# Fitting a minibinder to the acidic helix of Ribonuclease Z

A methionine flanked by two glutamates marks the middle of the site on this target, Ribonuclease Z from a Flavobacteriales bacterium. It lies on an acidic helix near the end of a sequence that may represent just one domain.

Target sequence: MKIEHSENFVIVKKDTNQLENFIISLETKINNQLRDKNMIIDLLDFSELTSDLLKLFLKLIVICQKSNNSFVIVNNHINLNEVSDEMMVVPTIQEAKDIVEMEIIERELGM

Starting minibinder, 88 residues: MSDRDEAERLYREVERELDDLEDILREIGDERRVKALRRLREALKKIQKNHHEDARVKILRKMLKFLRELHEELGKDAGKDDDEDDDQ

Here is the predicted structure of the unmutated complex.
């Protein structure tokens, strides 16, 4: 996986062959090196992504929610009507950045 | 009804909630959250202008729920529920 750090988030790009191995590595990172980071998960190169496969991220979404951090998935192949409401999926990295900015402010209001 | 029309309708509802919340926060003197609310308004304008319609519908629905819950919480703290403290 490739990791890009920014002030308010990290972008994690999937470049492994298997989704399950990516998720295991990502969970390890979220609990350690990327603790308390807002997450943008770049799946643009994963054209086989389905709404069922997205459910494999639900545990990670809950971990980030509990630490008050954003978790935004980027993919432009999936039909958003099939995506669960708990998941934030957008077709571009820039849209994911805009969502993270909004959610940071939203959390400030809720304090 | 199209996702574009739904997103525009939801955006107007969100704007009404933002207006109501700003009035409440100003009344109680919470200037920090007034400033955060104004920043949120600008972030939502960017999303409304530049994001795909079906994604905007999902975002605006979640935002509307958040704003309504915040409004409800502020109403409890401000004592705006009509408890009939009976004067008899």
């Amino acid at each position: 996986m490739k990791i890009e750090h920014s002030e308010n988030f990290v972008i994690v790009k999937k470049d492994t062959n298997q989704l399950e191995n990516f998720i295991i590595s990502l969970e390890t990172k979220i609990n350690n090196q990327l603790r308390d980071k807002n997450m943008i998960i770049d799946l643009l190169d994963f054209s086989e992504l389905t709404s069922d496969l997205l459910k494999l991220f639900l545990k990670l979404i809950v971990i980030c929610q509990k630490s008050n951090n954003s978790f935004v998935i980027v993919n432009n192949h999936i039909n958003l009507n099939e995506v669960s409401d708990e998941m934030m999926v957008v077709p571009t990295i820039q849209e994911a950045k805009d969502i993270v900015e909004m959610e940071i402010i939203e959390r400030e209001l809720g304090m | 009804m199209s996702d574009r029309d739904e997103a525009e309708r939801l955006y107007r509802e969100v704007e009404r909630e933002l207006d109501d919340l700003e009035d409440i926060l100003r009344e109680i003197g919470d200037e920090r959250r007034v400033k955060a609310l104004r920043r949120l308004r600008e972030a939502l304008k960017k999303i409304q202008k530049n994001h795909h319609e079906d994604a905007r519908v999902k975002i605006l629905r979640k935002m509307l729920k958040f704003l309504r819950e915040l409004h409800e919480e502020l109403g409890k703290d401000a004592g705006k529920d009509d408890d009939e403290d009976d004067d008899q």

That methionine is M102. Below, residues numbered 80 or higher belong to the target, and lower numbers to the binder. All structures and binding changes are a model's predictions, not observations. Each mutant is built on and compared with the incumbent, the best design so far.

## 1. R39E and A43L

What happens when binder helix 2 takes both R39E and A43L?

Result: The mutant ranks about level with the starting design, which stays. Where A43 touches only the target's M102, leucine also reaches D98 and E101. Meanwhile, R39E gives up packing on I105 and replaces a salt bridge to E108 with a like-charge pairing. A gain and a loss may be cancelling.

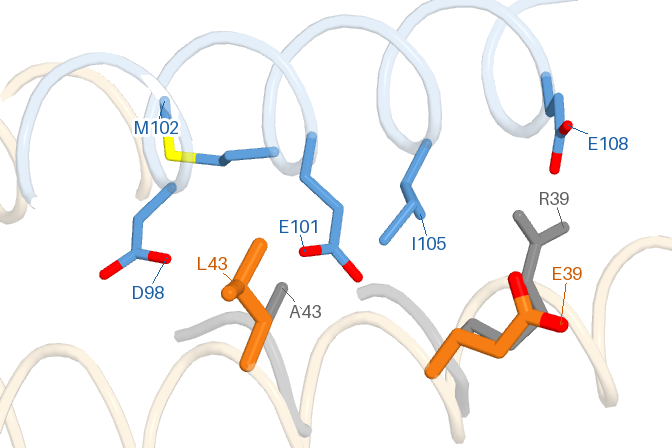
Binder changes A43L and R39E near D98, E101, M102, I105 and E108, with old side chains gray, new ones orange and target residues blue. The close-ups each come from a single predicted structure, whose polar contacts are dashed; the description keeps to bonds found in a majority of the models.

## 2. A36E and I59W

How does the binder fare with A36E in helix 2 and I59W in helix 3?

Result: Predicted binding hardly moves, and neither change is kept. Tryptophan covers the same hydrophobic target residues as isoleucine, M88, I99 and M102, so its bulk finds no new partner. E36 retains alanine's contact with L109 and adds E108, though that brings two negative charges together.

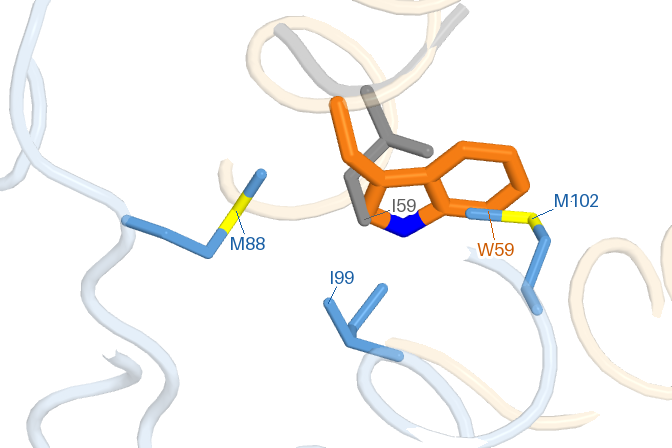
Binder change I59W beside target M88, I99 and M102.

## 3. A43L and M63L

What comes of pairing A43L with M63L in helix 3?

Result: The pair is computed to be favorable and becomes the incumbent. L43 again extends alanine's M102 contact to D98 and E101, while L63 rests against M102 and E106 as methionine does. Nearby, the binder's K62 gains contact with M88 and a salt bridge to E106. Fuller nonpolar packing around M102 is a plausible explanation, but neither leucine is tested alone.

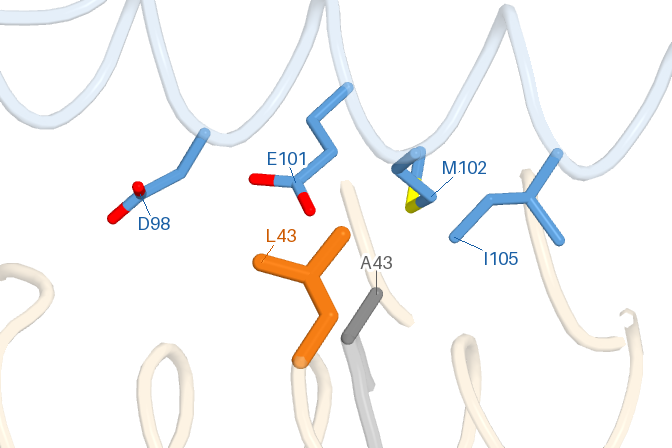
Binder change A43L beside target D98, E101, M102 and I105.

## 4. L37N and H52A

What follows from L37N in helix 2 together with H52A in the loop after it?

Result: This mutant ranks worse and is dropped. H52 lies against the target's P91 and hydrogen-bonds to E95 through both backbone and side chain, whereas alanine keeps no lasting contact. N37 only grazes L109, which leucine packs against. Either loss could be responsible.

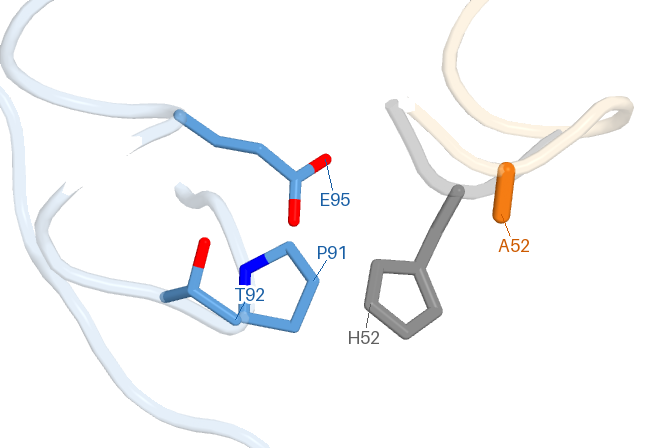
Binder change H52A near target P91, T92 and E95.

## 5. L37N and K46R

What if L37N is combined with K46R, also in helix 2?

Result: The computed effect is neutral, so the incumbent stands. Arginine forms salt bridges to the target's D98 and E101, where lysine reaches only D98. N37 again loses most of its contact with L109. Unless arginine is compensating, this suggests that H52A is the costlier change in mutant 4.

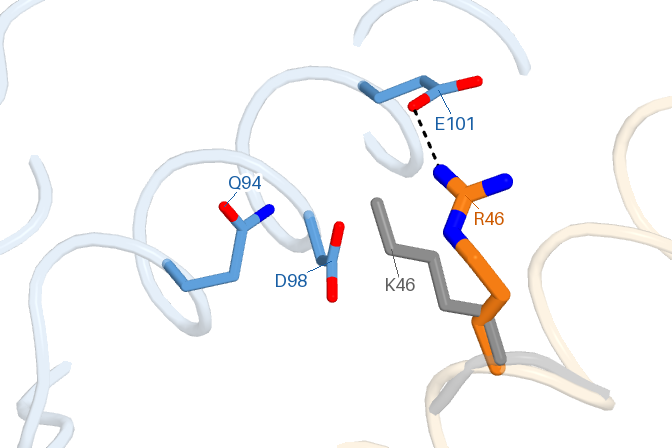
Binder change K46R near target Q94, D98 and E101.

## 6. L43E and D54Q

How do L43E and, early in helix 3, D54Q affect the design?

Result: Together they are predicted to diminish binding and are discarded. Glutamate keeps leucine's contacts with E101 and M102 and adds I105, but places a negative charge near the target's D98. Q54 touches L80 just as aspartate does, and the binder's K62 loses its bridge to E106. Repulsion at position 43 is a reasonable suspect, though it is not isolated.

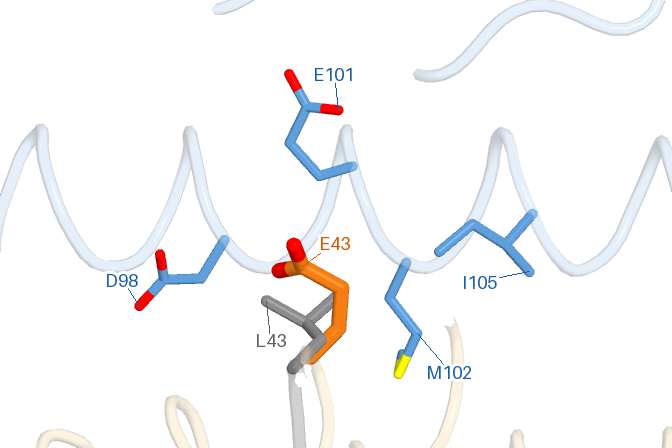
Binder change L43E beside target D98, E101, M102 and I105.

## 7. R33N and I59M

What is the effect of R33N in helix 2 with I59M in helix 3?

Result: The ranking is essentially unchanged, and so is the incumbent. Asparagine still touches the target's L109 but lacks arginine's hydrogen bonds to the backbone of L109 and M111. Methionine takes over isoleucine's packing on I99 and M102. Those hydrogen bonds at the target's tip appear dispensable here.

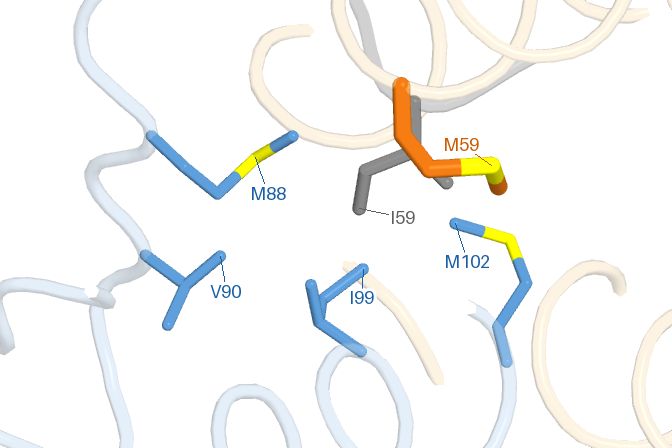
Binder change I59M near target M88, V90, I99 and M102.

## 8. L43Y and A55D

Where does a mutant with L43Y and, in helix 3, A55D stand?

Result: It is computed to be unfavorable and is set aside. A55 lightly brushes the target's L80, V90, P91 and E95, while aspartate brings a like charge close to E95. Tyrosine keeps E101 and M102 but trades D98 for I105. The binder's loop also loosens, with H51 losing its packing on D98, and H52 losing P91 and its backbone hydrogen bond to E95. Repulsion from D55 may be disturbing that loop.

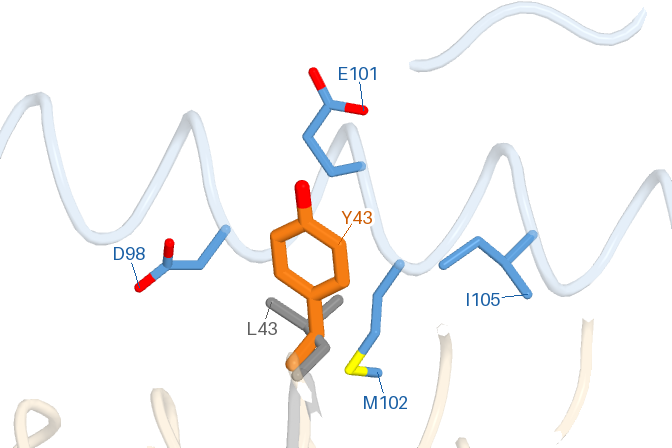
Binder change L43Y beside target D98, E101, M102 and I105.

## 9. E53L and I59T

What do two changes in helix 3, E53L and I59T, produce?

Result: They are predicted to boost binding, and this mutant takes over as the incumbent, carrying A43L and M63L with it. The contacts do not explain why. Position 53 has no persistent target partner before or after, and the smaller, more polar threonine meets I99 and M102 as isoleucine does. Removing a negative charge near an acidic target might help, but the two changes cannot be separated.

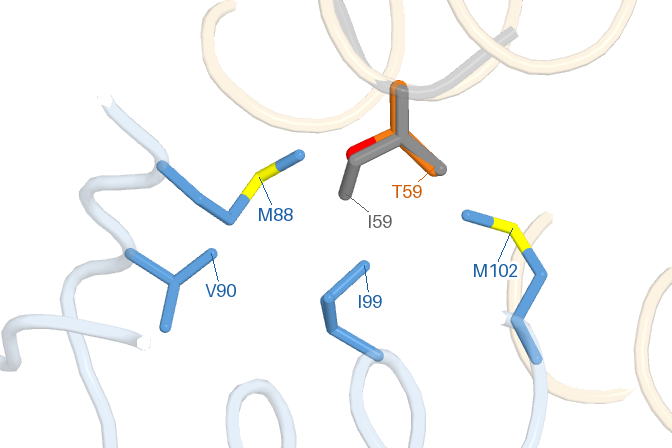
Binder change I59T near target M88, V90, I99 and M102.

## 10. A36M and A55I

What happens when two alanines grow, through A36M and A55I?

Result: The mutant ranks worse, so both alanines stay. Isoleucine turns light contacts with the target's L80, V90 and P91 into full packing. M36 adds E108 to alanine's L109 contact, and the E108 salt bridge passes from the binder's R39 to R32. Since both mutants that alter A55 fall behind, that position may have little room, although the partner changes leave this uncertain.

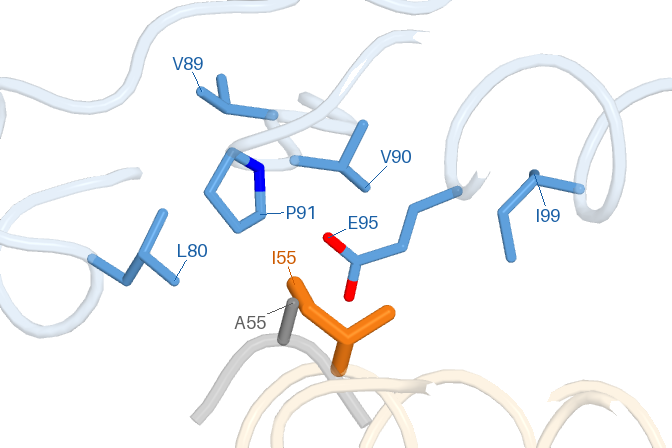
Binder change A55I among target L80, V89, V90, P91, E95 and I99.

## 11. K58S and F66N

How does helix 3 respond to K58S and F66N?

Result: No clear shift in binding is predicted, and the incumbent remains. Serine loses lysine's hydrogen bonds to the target backbone at L80 and V83. Phenylalanine's packing on E106 and L109 gives way to an asparagine that hydrogen-bonds to E106 and touches M111. The binder's K62 moves toward D85 and M87, and L67 meets M111, which may offset the losses.

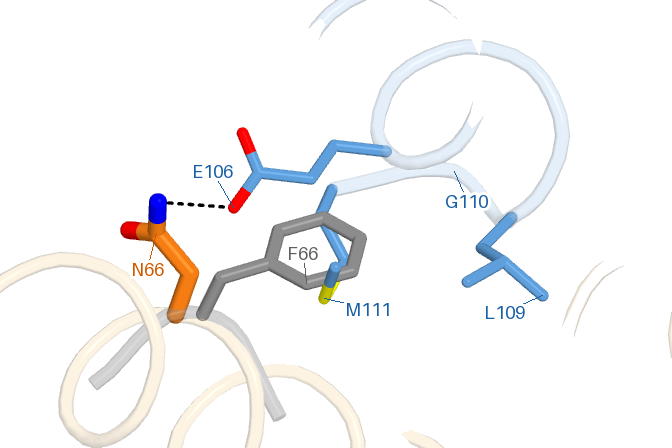
Binder change F66N near target E106, L109, G110 and M111.

## 12. R32L and R39S

What results from replacing two helix 2 arginines, with R32L and R39S?

Result: This mutant roughly ties with the incumbent and is not adopted. L32 has no stable contact, whereas arginine hydrogen-bonds to the target backbone at E108 and M111. S39 loses the E108 salt bridge and scarcely reaches I105. Such polar contacts may contribute little because water competes for them.

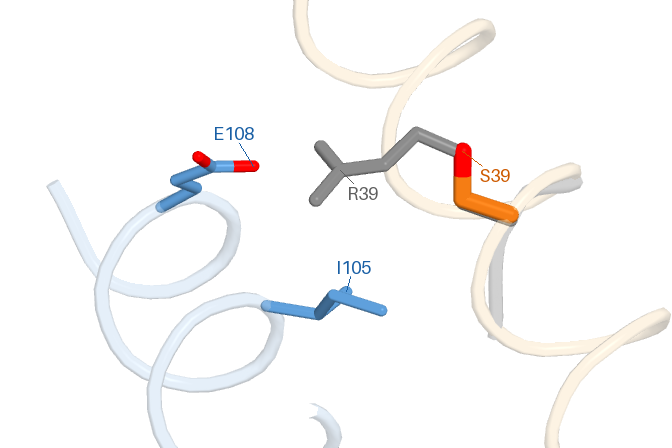
Binder change R39S near target I105 and E108.

## 13. R32K and L43N

How do R32K and L43N compare with the incumbent?

Result: The pair is computed to be neutral and is not retained. Lysine keeps the charge at 32 but loses the backbone hydrogen bonds. Asparagine preserves leucine's packing on the target's E101 and M102 and adds hydrogen bonds to E101 and the D98 backbone. Position 43 apparently accepts a polar residue, which supports blaming charge in mutant 6.

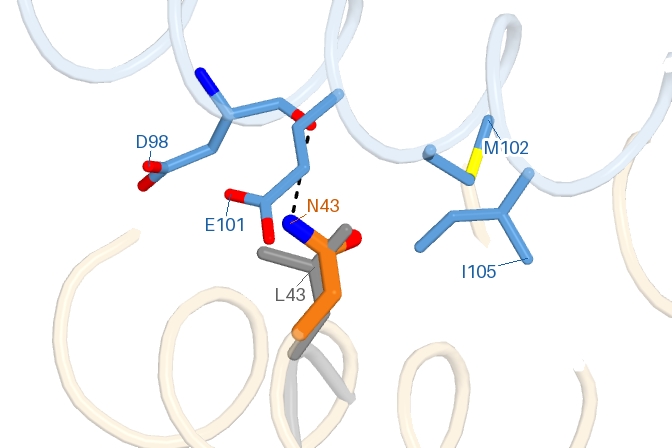
Binder change L43N beside target D98, E101, M102 and I105.

## 14. L40F and L43Y

What do the aromatic changes L40F and L43Y do in helix 2?

Result: Predicted binding stays about the same, leaving the incumbent in place. F40 packs against the target's M102, I105 and L109, which leucine only skims. Y43 adds I105 to leucine's partners. In exchange, the binder's T59 loses M102 and L63 loses E106. Tyrosine's acceptance here points toward A55D as the liability in mutant 8, though the backgrounds differ.

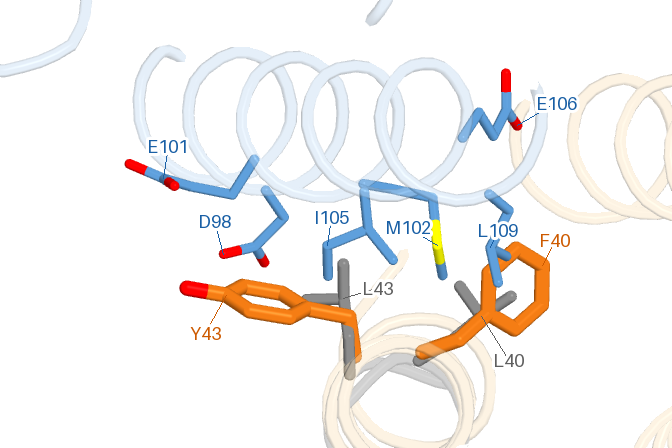
Binder changes L43Y and L40F along target D98, E101, M102, I105, E106 and L109.

## 15. H51F and F66A

What is the outcome of H51F in the loop with F66A in helix 3?

Result: The mutant ranks alongside the incumbent without replacing it. F51 preserves histidine's packing on the target's E95, D98 and I99 but cannot hydrogen-bond to D98. A66 gives up E106 and L109 and touches M111, as do the binder's L67 and L70. A ring may suffice at 51, while 66 again seems not to need one.

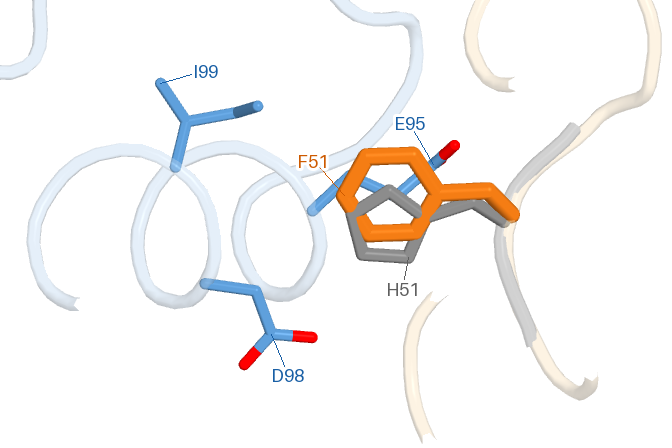
Binder change H51F beside target E95, D98 and I99.

## 16. L43R and L63A

What happens with L43R and L63A?

Result: The computed effect is negligible, and the incumbent holds. Arginine forms a salt bridge with the target's D98 and still touches E101, but leaves M102. A63 also leaves M102 and only brushes E106. The binder's L44 now meets M102, and L40 reaches E106 and L109, so neighboring leucines may be filling the gap.

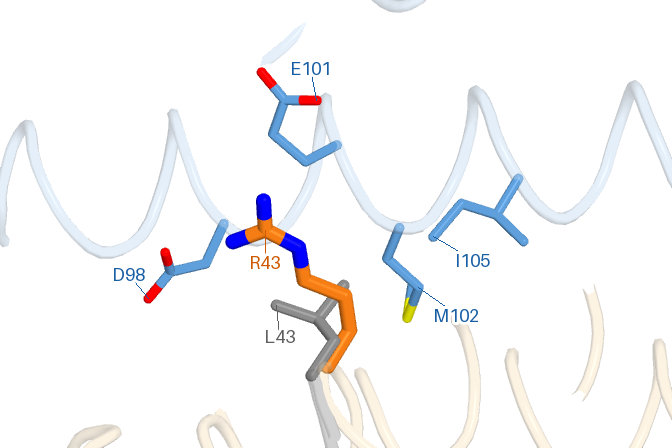
Binder change L43R beside target D98, E101, M102 and I105.

## What the predictions favor

The best design is mutant 9, which carries A43L, E53L, I59T and M63L. It ranks better than the start, and its interface is predicted with confidence.

Final sequence: MSDRDEAERLYREVERELDDLEDILREIGDERRVKALRRLRELLKKIQKNHHLDARVKTLRKLLKFLRELHEELGKDAGKDDDEDDDQ

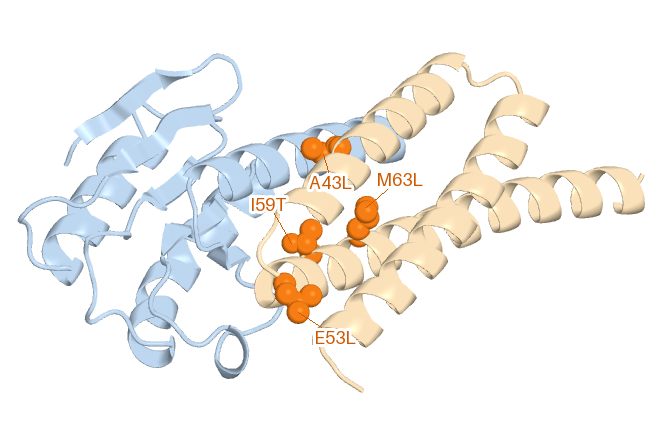
The whole final complex, with the target pale blue, the binder pale orange and side chains that differ from the start shown as orange spheres.

The predictions favor covering the target's M102 and I99 with moderately sized side chains: leucines at binder positions 43 and 63, and threonine at 59. Extra bulk brings no clear gain. Position 43 also tolerates asparagine, tyrosine or arginine in the combinations tried.

Near P91, E95 and D98, they favor keeping H52 for its packing and hydrogen bonds, a ring at 51 and a small alanine at 55. Leucine at 53 belongs to the best design despite making no steady contact.

Around the edges, binder residues 32, 33, 36, 37, 39 and 66 meet the target's tip, while K58 and K62 supply hydrogen bonds and salt bridges. Most of these positions appear forgiving. The changes to avoid are acidic residues at 43 or 55, beside D98 and E95, extra bulk at 55, and removal of H52. Each warning is an inference from paired changes.